Interviewer: What is the target?

Designer: An ArsR family transcriptional regulator from Bacillota, possibly just one domain of it. The site is mostly helical, with hydrophobic side chains flanked by charged ones.

Interviewer: The target sequence is: MGNSEEKLDYYFKVLSNRIRRNILLLLEEESLCAGDIIKHFDLTGATISYHLKVLTKSKILVRKKQGLTVYYSLNQPEWEYIKNWFKCG

The starting minibinder, 94 residues long, is: MSEKEVEEAVEGLIKAIKEGDKKAFVEALEKLAKLYEESPEEVKEALKYFKKYAKEKLPGKASGPAKFMVRGLLNFDPDQIKDMVEVFKLLMRR

The two are predicted to dock like this:
């Protein structure tokens, strides 16, 4: 009960940032490494890496290592859980 | 002119929250975001008063949609109305 309200507030704070929202939209249909994500923004690699850390720590994104490269994608169960709070009455 | 439109949009927010109407809620927010471009101080003042109203008058243990709408509104400052609209639209995507 109270834990869900704190979690909801947390997600609103994570999603309030325009760059983080745009990263999520980019990853909606595909997995990308950090280098490819960075190419979609006119921002420094350090700035994008910071936002990827925030999104990964929040469990909205997952990291997956394939060979020597790390890919980011949406954590589909968690993302659907978040959206379900708004969709369901 | 815009004062009346802002008042109507806020009334729309209140009604959407009471009815749990997610679509109407986002529509009212979009209207406020447009009005913010024309009359930012009027929209800021209206949202400040609305947030006070929501904390005091709207039910604390309301339905899921109403509770979600109120928590969303309370997590944004009035000058973040465009971000607020975009967050709710993102959460409504399929």
């Amino acid at each position: 009960m109270g834990n869900s309200e704190e979690k909801l507030d947390y997600y609103f704070k994570v999603l309030s940032n325009r760059i983080r929202r745009n990263i999520l939209l980019l990853l909606e249909e595909e997995s990308l490494c950090a280098g490819d994500i960075i190419k979609h923004f006119d921002l420094t690699g350090a700035t994008i890496s910071y936002h990827l850390k925030v999104l990964t720590k929040s469990k909205i994104l997952v990291r997956k290592k394939q060979g020597l490269t790390v890919y980011y994608s949406l954590n589909q169960p968690e993302w659907e859980y978040i959206k379900n709070w708004f969709k369901c009455g | 002119m815009s004062e009346k439109e802002v008042e109507e949009a806020v009334e729309g927010l209140i009604k959407a929250i009471k009815e749990g109407d997610k679509k109407a809620f986002v529509e009212a927010l979009e209207k406020l975001a447009k009005l913010y471009e024309e009359s930012p101080e009027e929209v800021k003042e209206a949202l400040k008063y609305f947030k006070k109203y929501a904390k005091e008058k709207l039910p604390g243990k309301a339905s899921g949609p109403a509770k979600f709408m109120v928590r969303g509104l309370l997590n944004f400052d009035p000058d973040q109305i465009k971000d607020m609209v975009e967050v709710f639209k993102l959460l409504m995507r399929r």

How do they meet?

Designer: Everything I say about structures and binding is computed, not measured. Binder helices 4 and 5 cover the target's Leu8, Phe12, Trp79 and Phe86, and form salt bridges with its Glu5, Asp9 and Arg21. Each variant is compared with the baseline, the best design so far.

Interviewer: What does K52E do in binder helix 3?

Designer: Predicted binding is about the same, so the baseline stays. Neither lysine nor glutamate touches the target steadily, which probably explains why reversing the charge matters little.

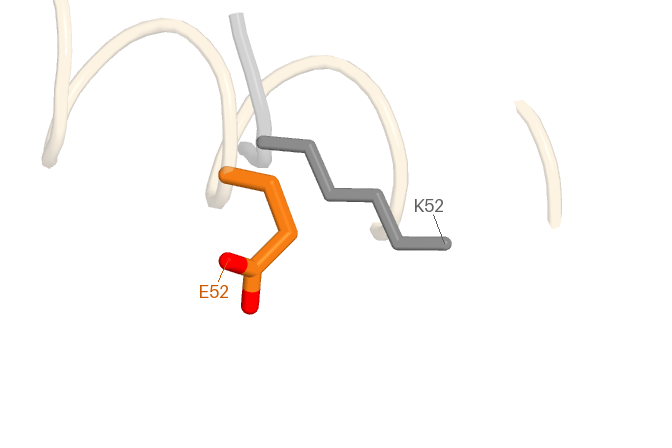
K52E, with no target residue close enough to draw; close-ups show old side chains in gray, new ones in orange and target residues in blue. These views use one predicted model apiece and draw its polar contacts as dashes; a bond that most other predictions lack is treated as absent in the text.

Interviewer: And P65A, F76K, L90K and R93K together?

Designer: The variant ranks far lower and is dropped. The model cannot place it confidently. In the baseline, binder Phe76 lies against target Phe12, and binder Leu90 against target Leu25 and Trp79. Lysines may suit those hydrophobic surfaces poorly, though no substitution is isolated.

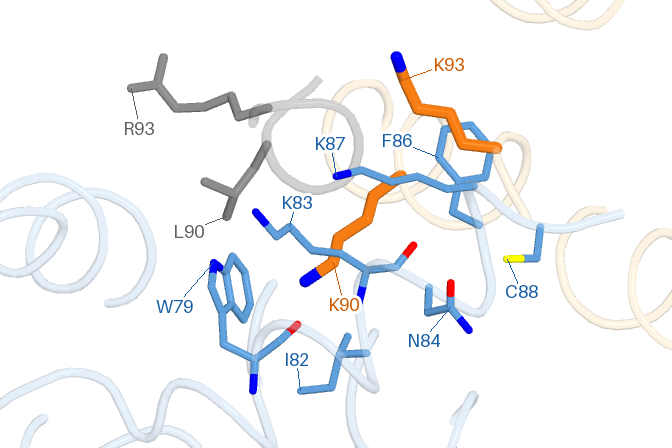
L90K and R93K laid onto the earlier design's pose, near target Trp79, Lys83 and Phe86.

Interviewer: What about F68Y, in helix 4?

Designer: Predicted affinity is essentially unchanged, and Phe68 stays in the binder. Tyrosine keeps the contacts with target Leu8, Trp85 and Phe86 but loses Phe12. Its hydroxyl seems tolerated without helping.

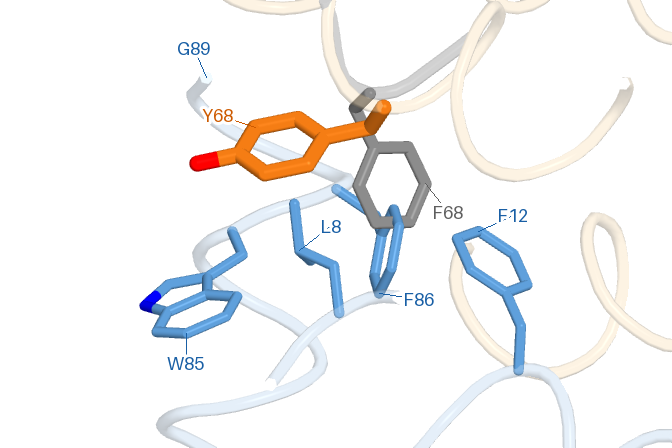
F68Y beside target Leu8, Phe12, Trp85 and Phe86.

Interviewer: How does E86N fare, in helix 5?

Designer: It ranks level with the baseline and is not kept. Asparagine rests against target Arg21 as glutamate does, suggesting that this contact needs no negative charge.

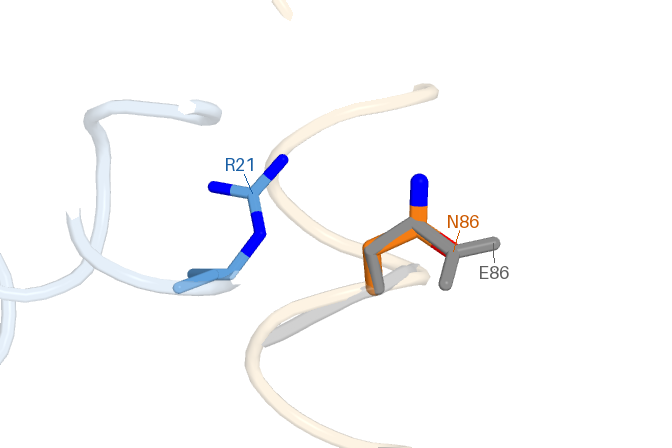
E86N beside target Arg21.

Interviewer: And L91D, on the same helix?

Designer: Predicted binding is far weaker, so leucine stays. Binder Leu91 sits against target Trp79, Lys83 and Phe86; aspartate touches only Phe86 and Lys87. The likely cost is putting a short, charged side chain among aromatic rings that cannot replace the water around it.

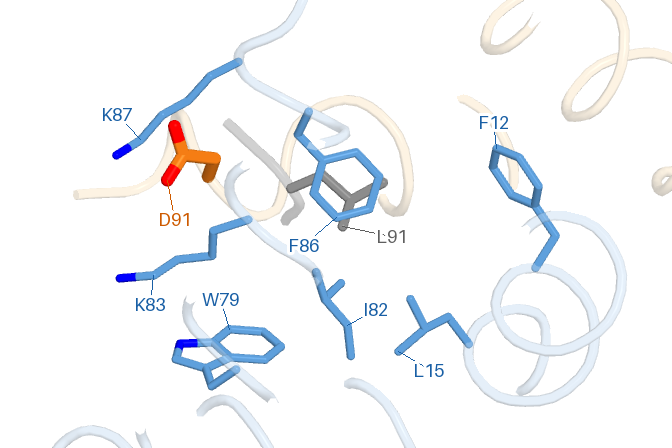
L91D among target Trp79, Lys83, Phe86 and Lys87.

Interviewer: What happens with K22E, N75K, D83Y and E86A?

Designer: By the model, this variant is much less likely to bind, and it is discarded. No reliable pose emerges. It removes binder Asn75's hydrogen bond to target Asp9 and binder Asp83's salt bridge to target Arg21. Either could matter, as could the other substitutions.

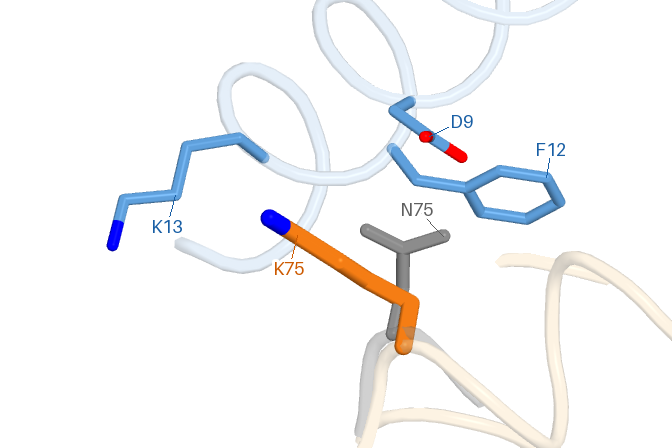
N75K near target Asp9, Phe12 and Lys13.

Interviewer: And K22E with N75P, L91F and R94K?

Designer: That ranks far lower, leaving the baseline in place. In the binder, Glu22 only grazes the target and Pro75 loses hold of target Asp9 and Phe12, although Phe91 reaches further across the hydrophobic surface. Proline may also disturb helix 4, but the causes cannot be separated.

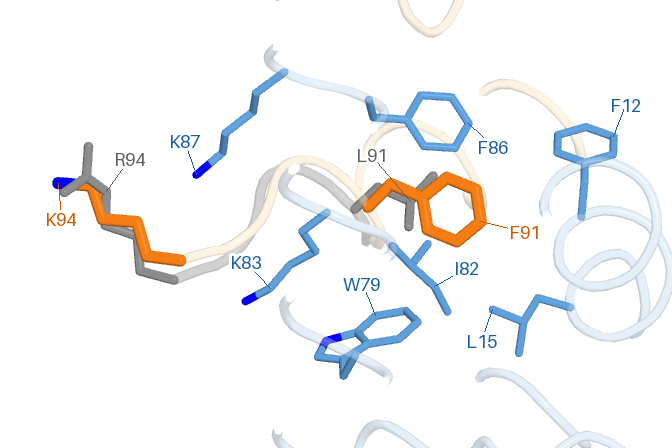
L91F and R94K near target Phe12, Trp79, Lys83 and Phe86.

Interviewer: What about F68T, V87E, F88Y and L91H?

Designer: Predicted affinity is much lower, and none is kept. The pose becomes uncertain. All four original side chains touch target Phe12 or Phe86, so making them more polar together plausibly undermines the hydrophobic center of the interface.

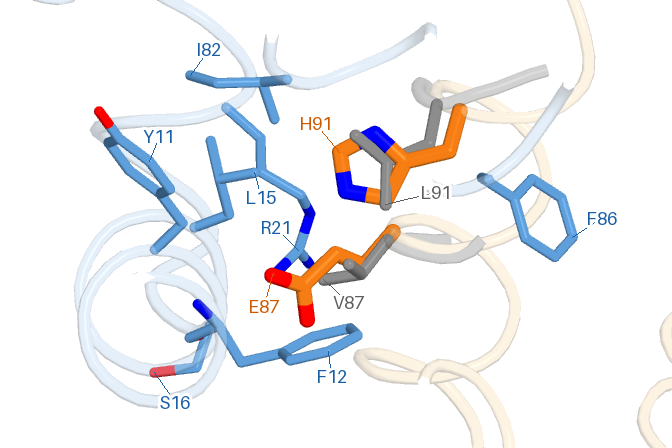
L91H and V87E laid onto the earlier design's pose, near target Phe12, Leu15, Arg21 and Phe86.

Interviewer: What does F68M do?

Designer: Predicted binding is stronger, and this becomes the baseline. Methionine keeps phenylalanine's partners, target Leu8, Phe12, Trp85 and Phe86. Binder Arg71 and Leu91 now reach target Phe12 too, while binder Lys22 loses target Lys87 and binder Lys67 loses its salt bridge to target Glu5. A flexible hydrophobic chain may let its neighbors settle better than a rigid ring does.

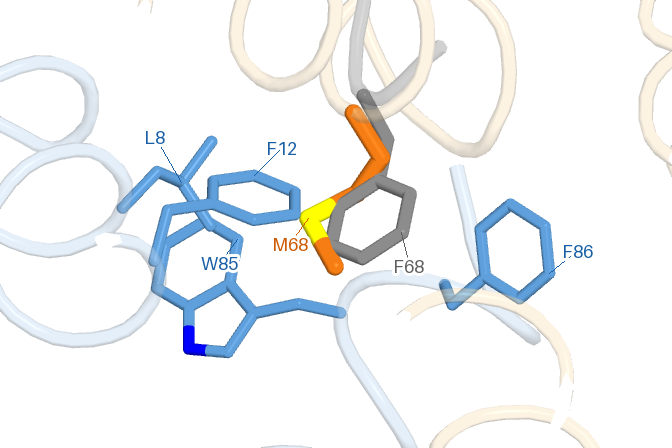
F68M among target Leu8, Phe12, Trp85 and Phe86.

Interviewer: How about G60K, K67S, L91D and R93Y?

Designer: The variant ranks far lower and is set aside. Binder Ser67 loses target Leu8, and binder Tyr93 gives up arginine's contacts, including the salt bridge to target Glu28. L91D is predicted to be damaging alone, so it probably contributes here.

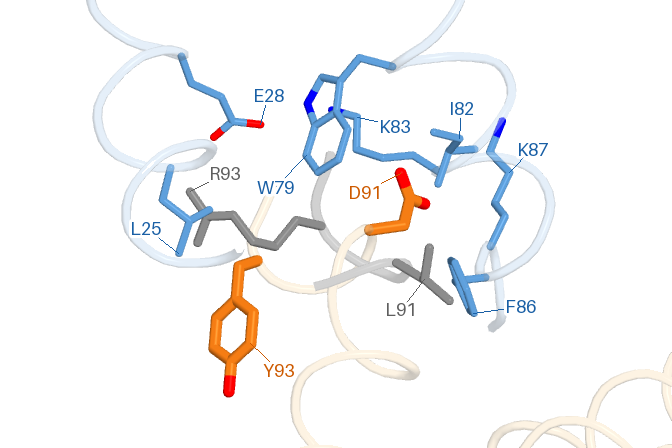
L91D and R93Y near target Leu25, Glu28, Trp79 and Phe86.

Interviewer: And P65R, F76W, D83K and E86Q?

Designer: The model finds it far less likely to bind, so the baseline stands. Its placement is unresolved. Binder Lys83 would replace a salt bridge to target Arg21 with like charges, and binder Trp76 might crowd target Phe12, but both are conjectures.

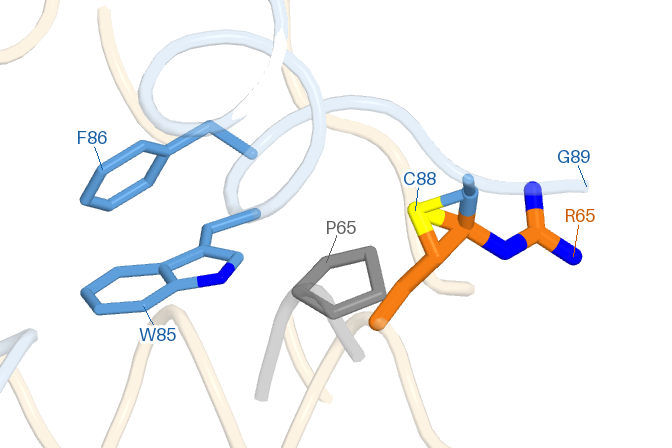
P65R near target Trp85, Phe86, Cys88 and Gly89.

Interviewer: What comes of S63R, F88M, L90I and R93E?

Designer: Much weaker predicted binding, and nothing is carried forward. Binder Ile90 keeps leucine's contacts, but binder Met88 loses target Phe86. Binder Glu93 makes no steady contact, perhaps repelled by target Glu28. New salt bridges elsewhere apparently do not compensate.

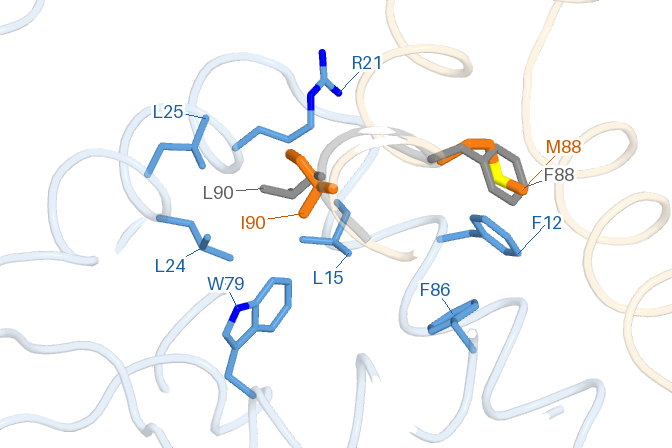
L90I and F88M near target Phe12, Arg21, Leu25, Trp79 and Phe86.

Interviewer: And K22S, V26L, K67L and D77G?

Designer: Predicted affinity is higher, and all four enter the baseline. Binder Ser22 adds a hydrogen bond to the backbone of target Phe86, and binder Phe25 now meets that residue. Binder Leu67 reaches target Trp85 as well as Leu8. Binder positions 26 and 77 have no steady target contact before or after. This variant alone cannot apportion credit.

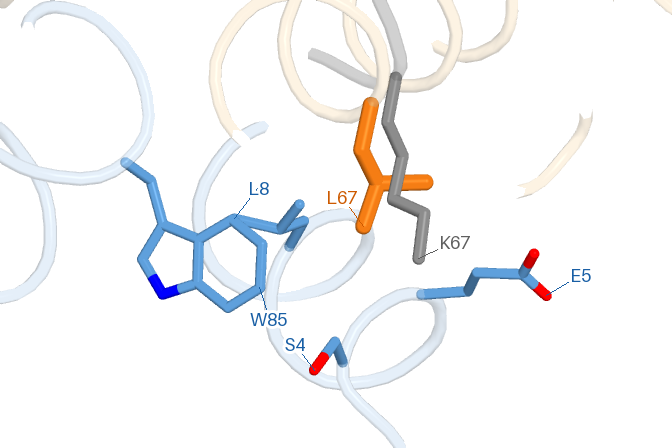
K67L near target Ser4, Glu5, Leu8 and Trp85.

Interviewer: What if L67K puts the lysine back?

Designer: It ranks about the same, so leucine stays. Lysine loses target Trp85, keeps Leu8 and hydrogen-bonds to Ser4. This suggests the preceding gain owes more to the other three substitutions.

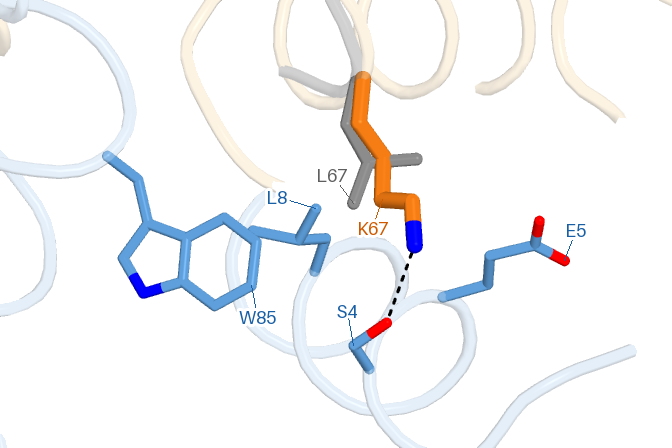
L67K near target Ser4, Glu5, Leu8 and Trp85.

Interviewer: What does G72A do in helix 4?

Designer: Predicted binding is far weaker, and glycine is retained. Glycine only brushes target Phe12, whereas alanine presses against it, and binder Ser22 and Phe25 lose target Phe86. The added methyl may wedge the proteins apart, so an extra contact need not help.

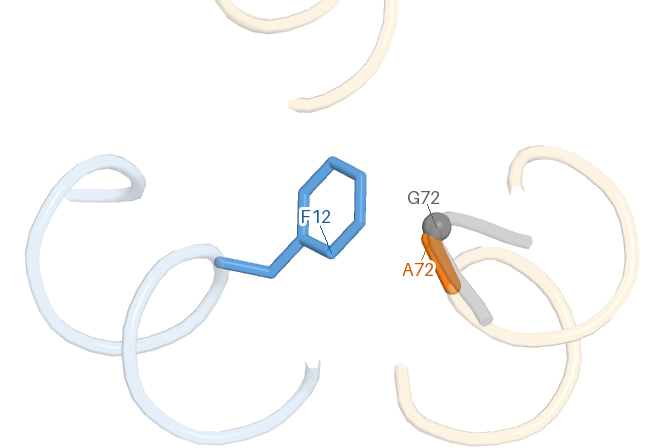
G72A beside target Phe12.

Interviewer: And F50L, in helix 3?

Designer: By the model it is more likely to bind, and it becomes the baseline. Neither side chain steadily touches the target, and binder Leu91 loses target Phe12. The contacts do not explain the gain; packing within the binder might.

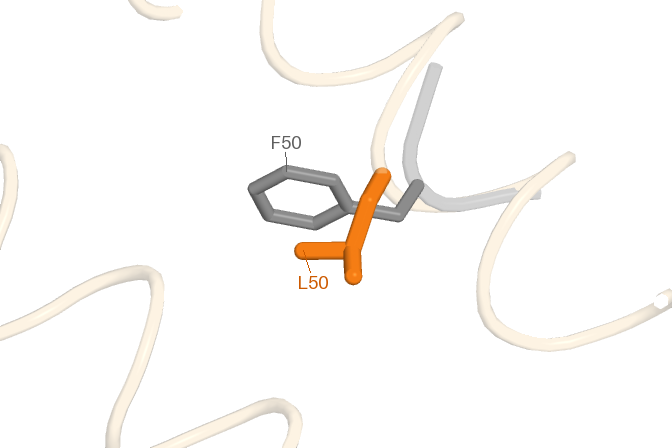
F50L, with no target residue close enough to draw.

Interviewer: What about R94K, at the binder's C-terminus?

Designer: Predicted affinity hardly moves, and arginine stays. Its backbone hydrogen bond to target Lys83 gives way to glancing contacts with Lys83 and Lys87, so that bond seems dispensable.

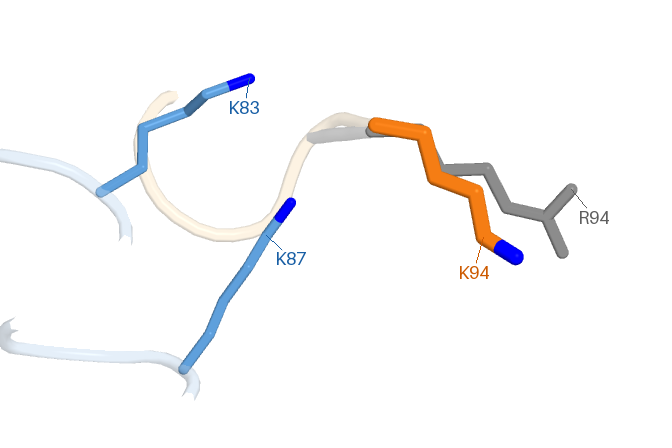
R94K near target Lys83 and Lys87.

Interviewer: And L91Y?

Designer: The variant ranks alongside the baseline and is not adopted. Leucine touches target Lys83 and Phe86; tyrosine spreads over Phe12, Leu15, Trp79, Ile82 and Phe86, while binder Val87 loses target Arg21. There appears to be room for a ring, but no reward for it.

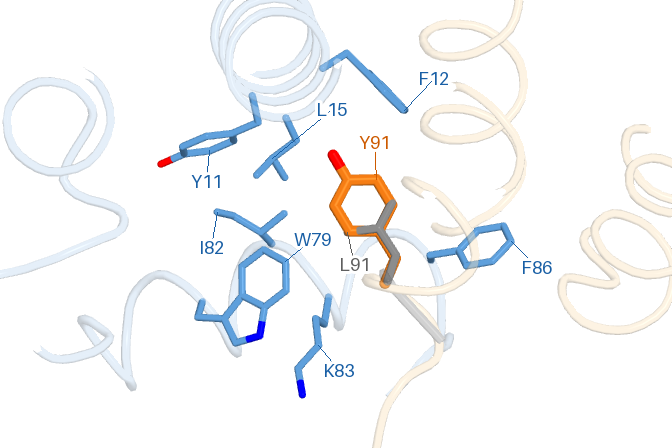
L91Y among target Phe12, Leu15, Trp79, Ile82 and Phe86.

Interviewer: Which design is best overall?

Designer: The one carrying K22S, V26L, F50L, K67L, F68M and D77G. It ranks far higher than the start, with a confidently predicted interface.

Its sequence is: MSEKEVEEAVEGLIKAIKEGDSKAFLEALEKLAKLYEESPEEVKEALKYLKKYAKEKLPGKASGPALMMVRGLLNFGPDQIKDMVEVFKLLMRR

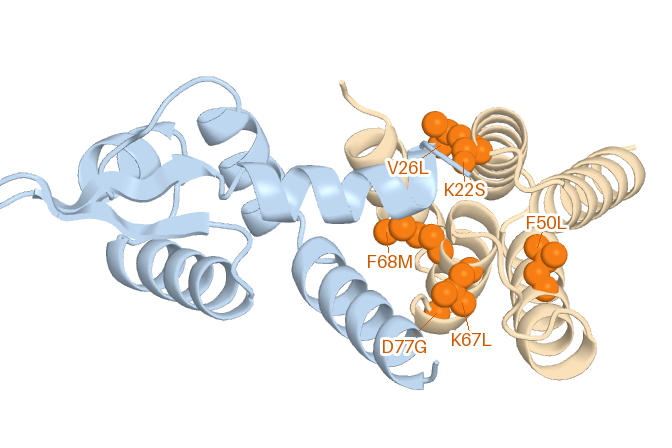
The final complex, with the target pale blue, the binder pale orange and side chains that differ from the start as orange spheres.

Interviewer: So what does this target want from a binder?

Designer: The predictions favor hydrophobic cover over target Phe12 and Phe86, supplied mainly by binder Met68, Phe76, Val87, Phe88 and Leu91, with binder Leu90 on target Leu25 and Trp79. In the binder, methionine is preferred to a ring at 68, glycine to alanine at 72, and leucine to phenylalanine at 50, away from the interface. Position 91 takes leucine or tyrosine, and 67 leucine or lysine.

Around that center, the favored design pairs binder Arg71 and Asn75 with target Asp9, binder Asp83 with target Arg21, and binder Arg93 with target Glu28, while binder Ser22 bonds to the backbone of target Phe86. None of these pairings is tested by a single substitution. The predictions argue against aspartate at binder position 91, added bulk at 72 and, less specifically, combinations that make the center polar or strip away its charged partners.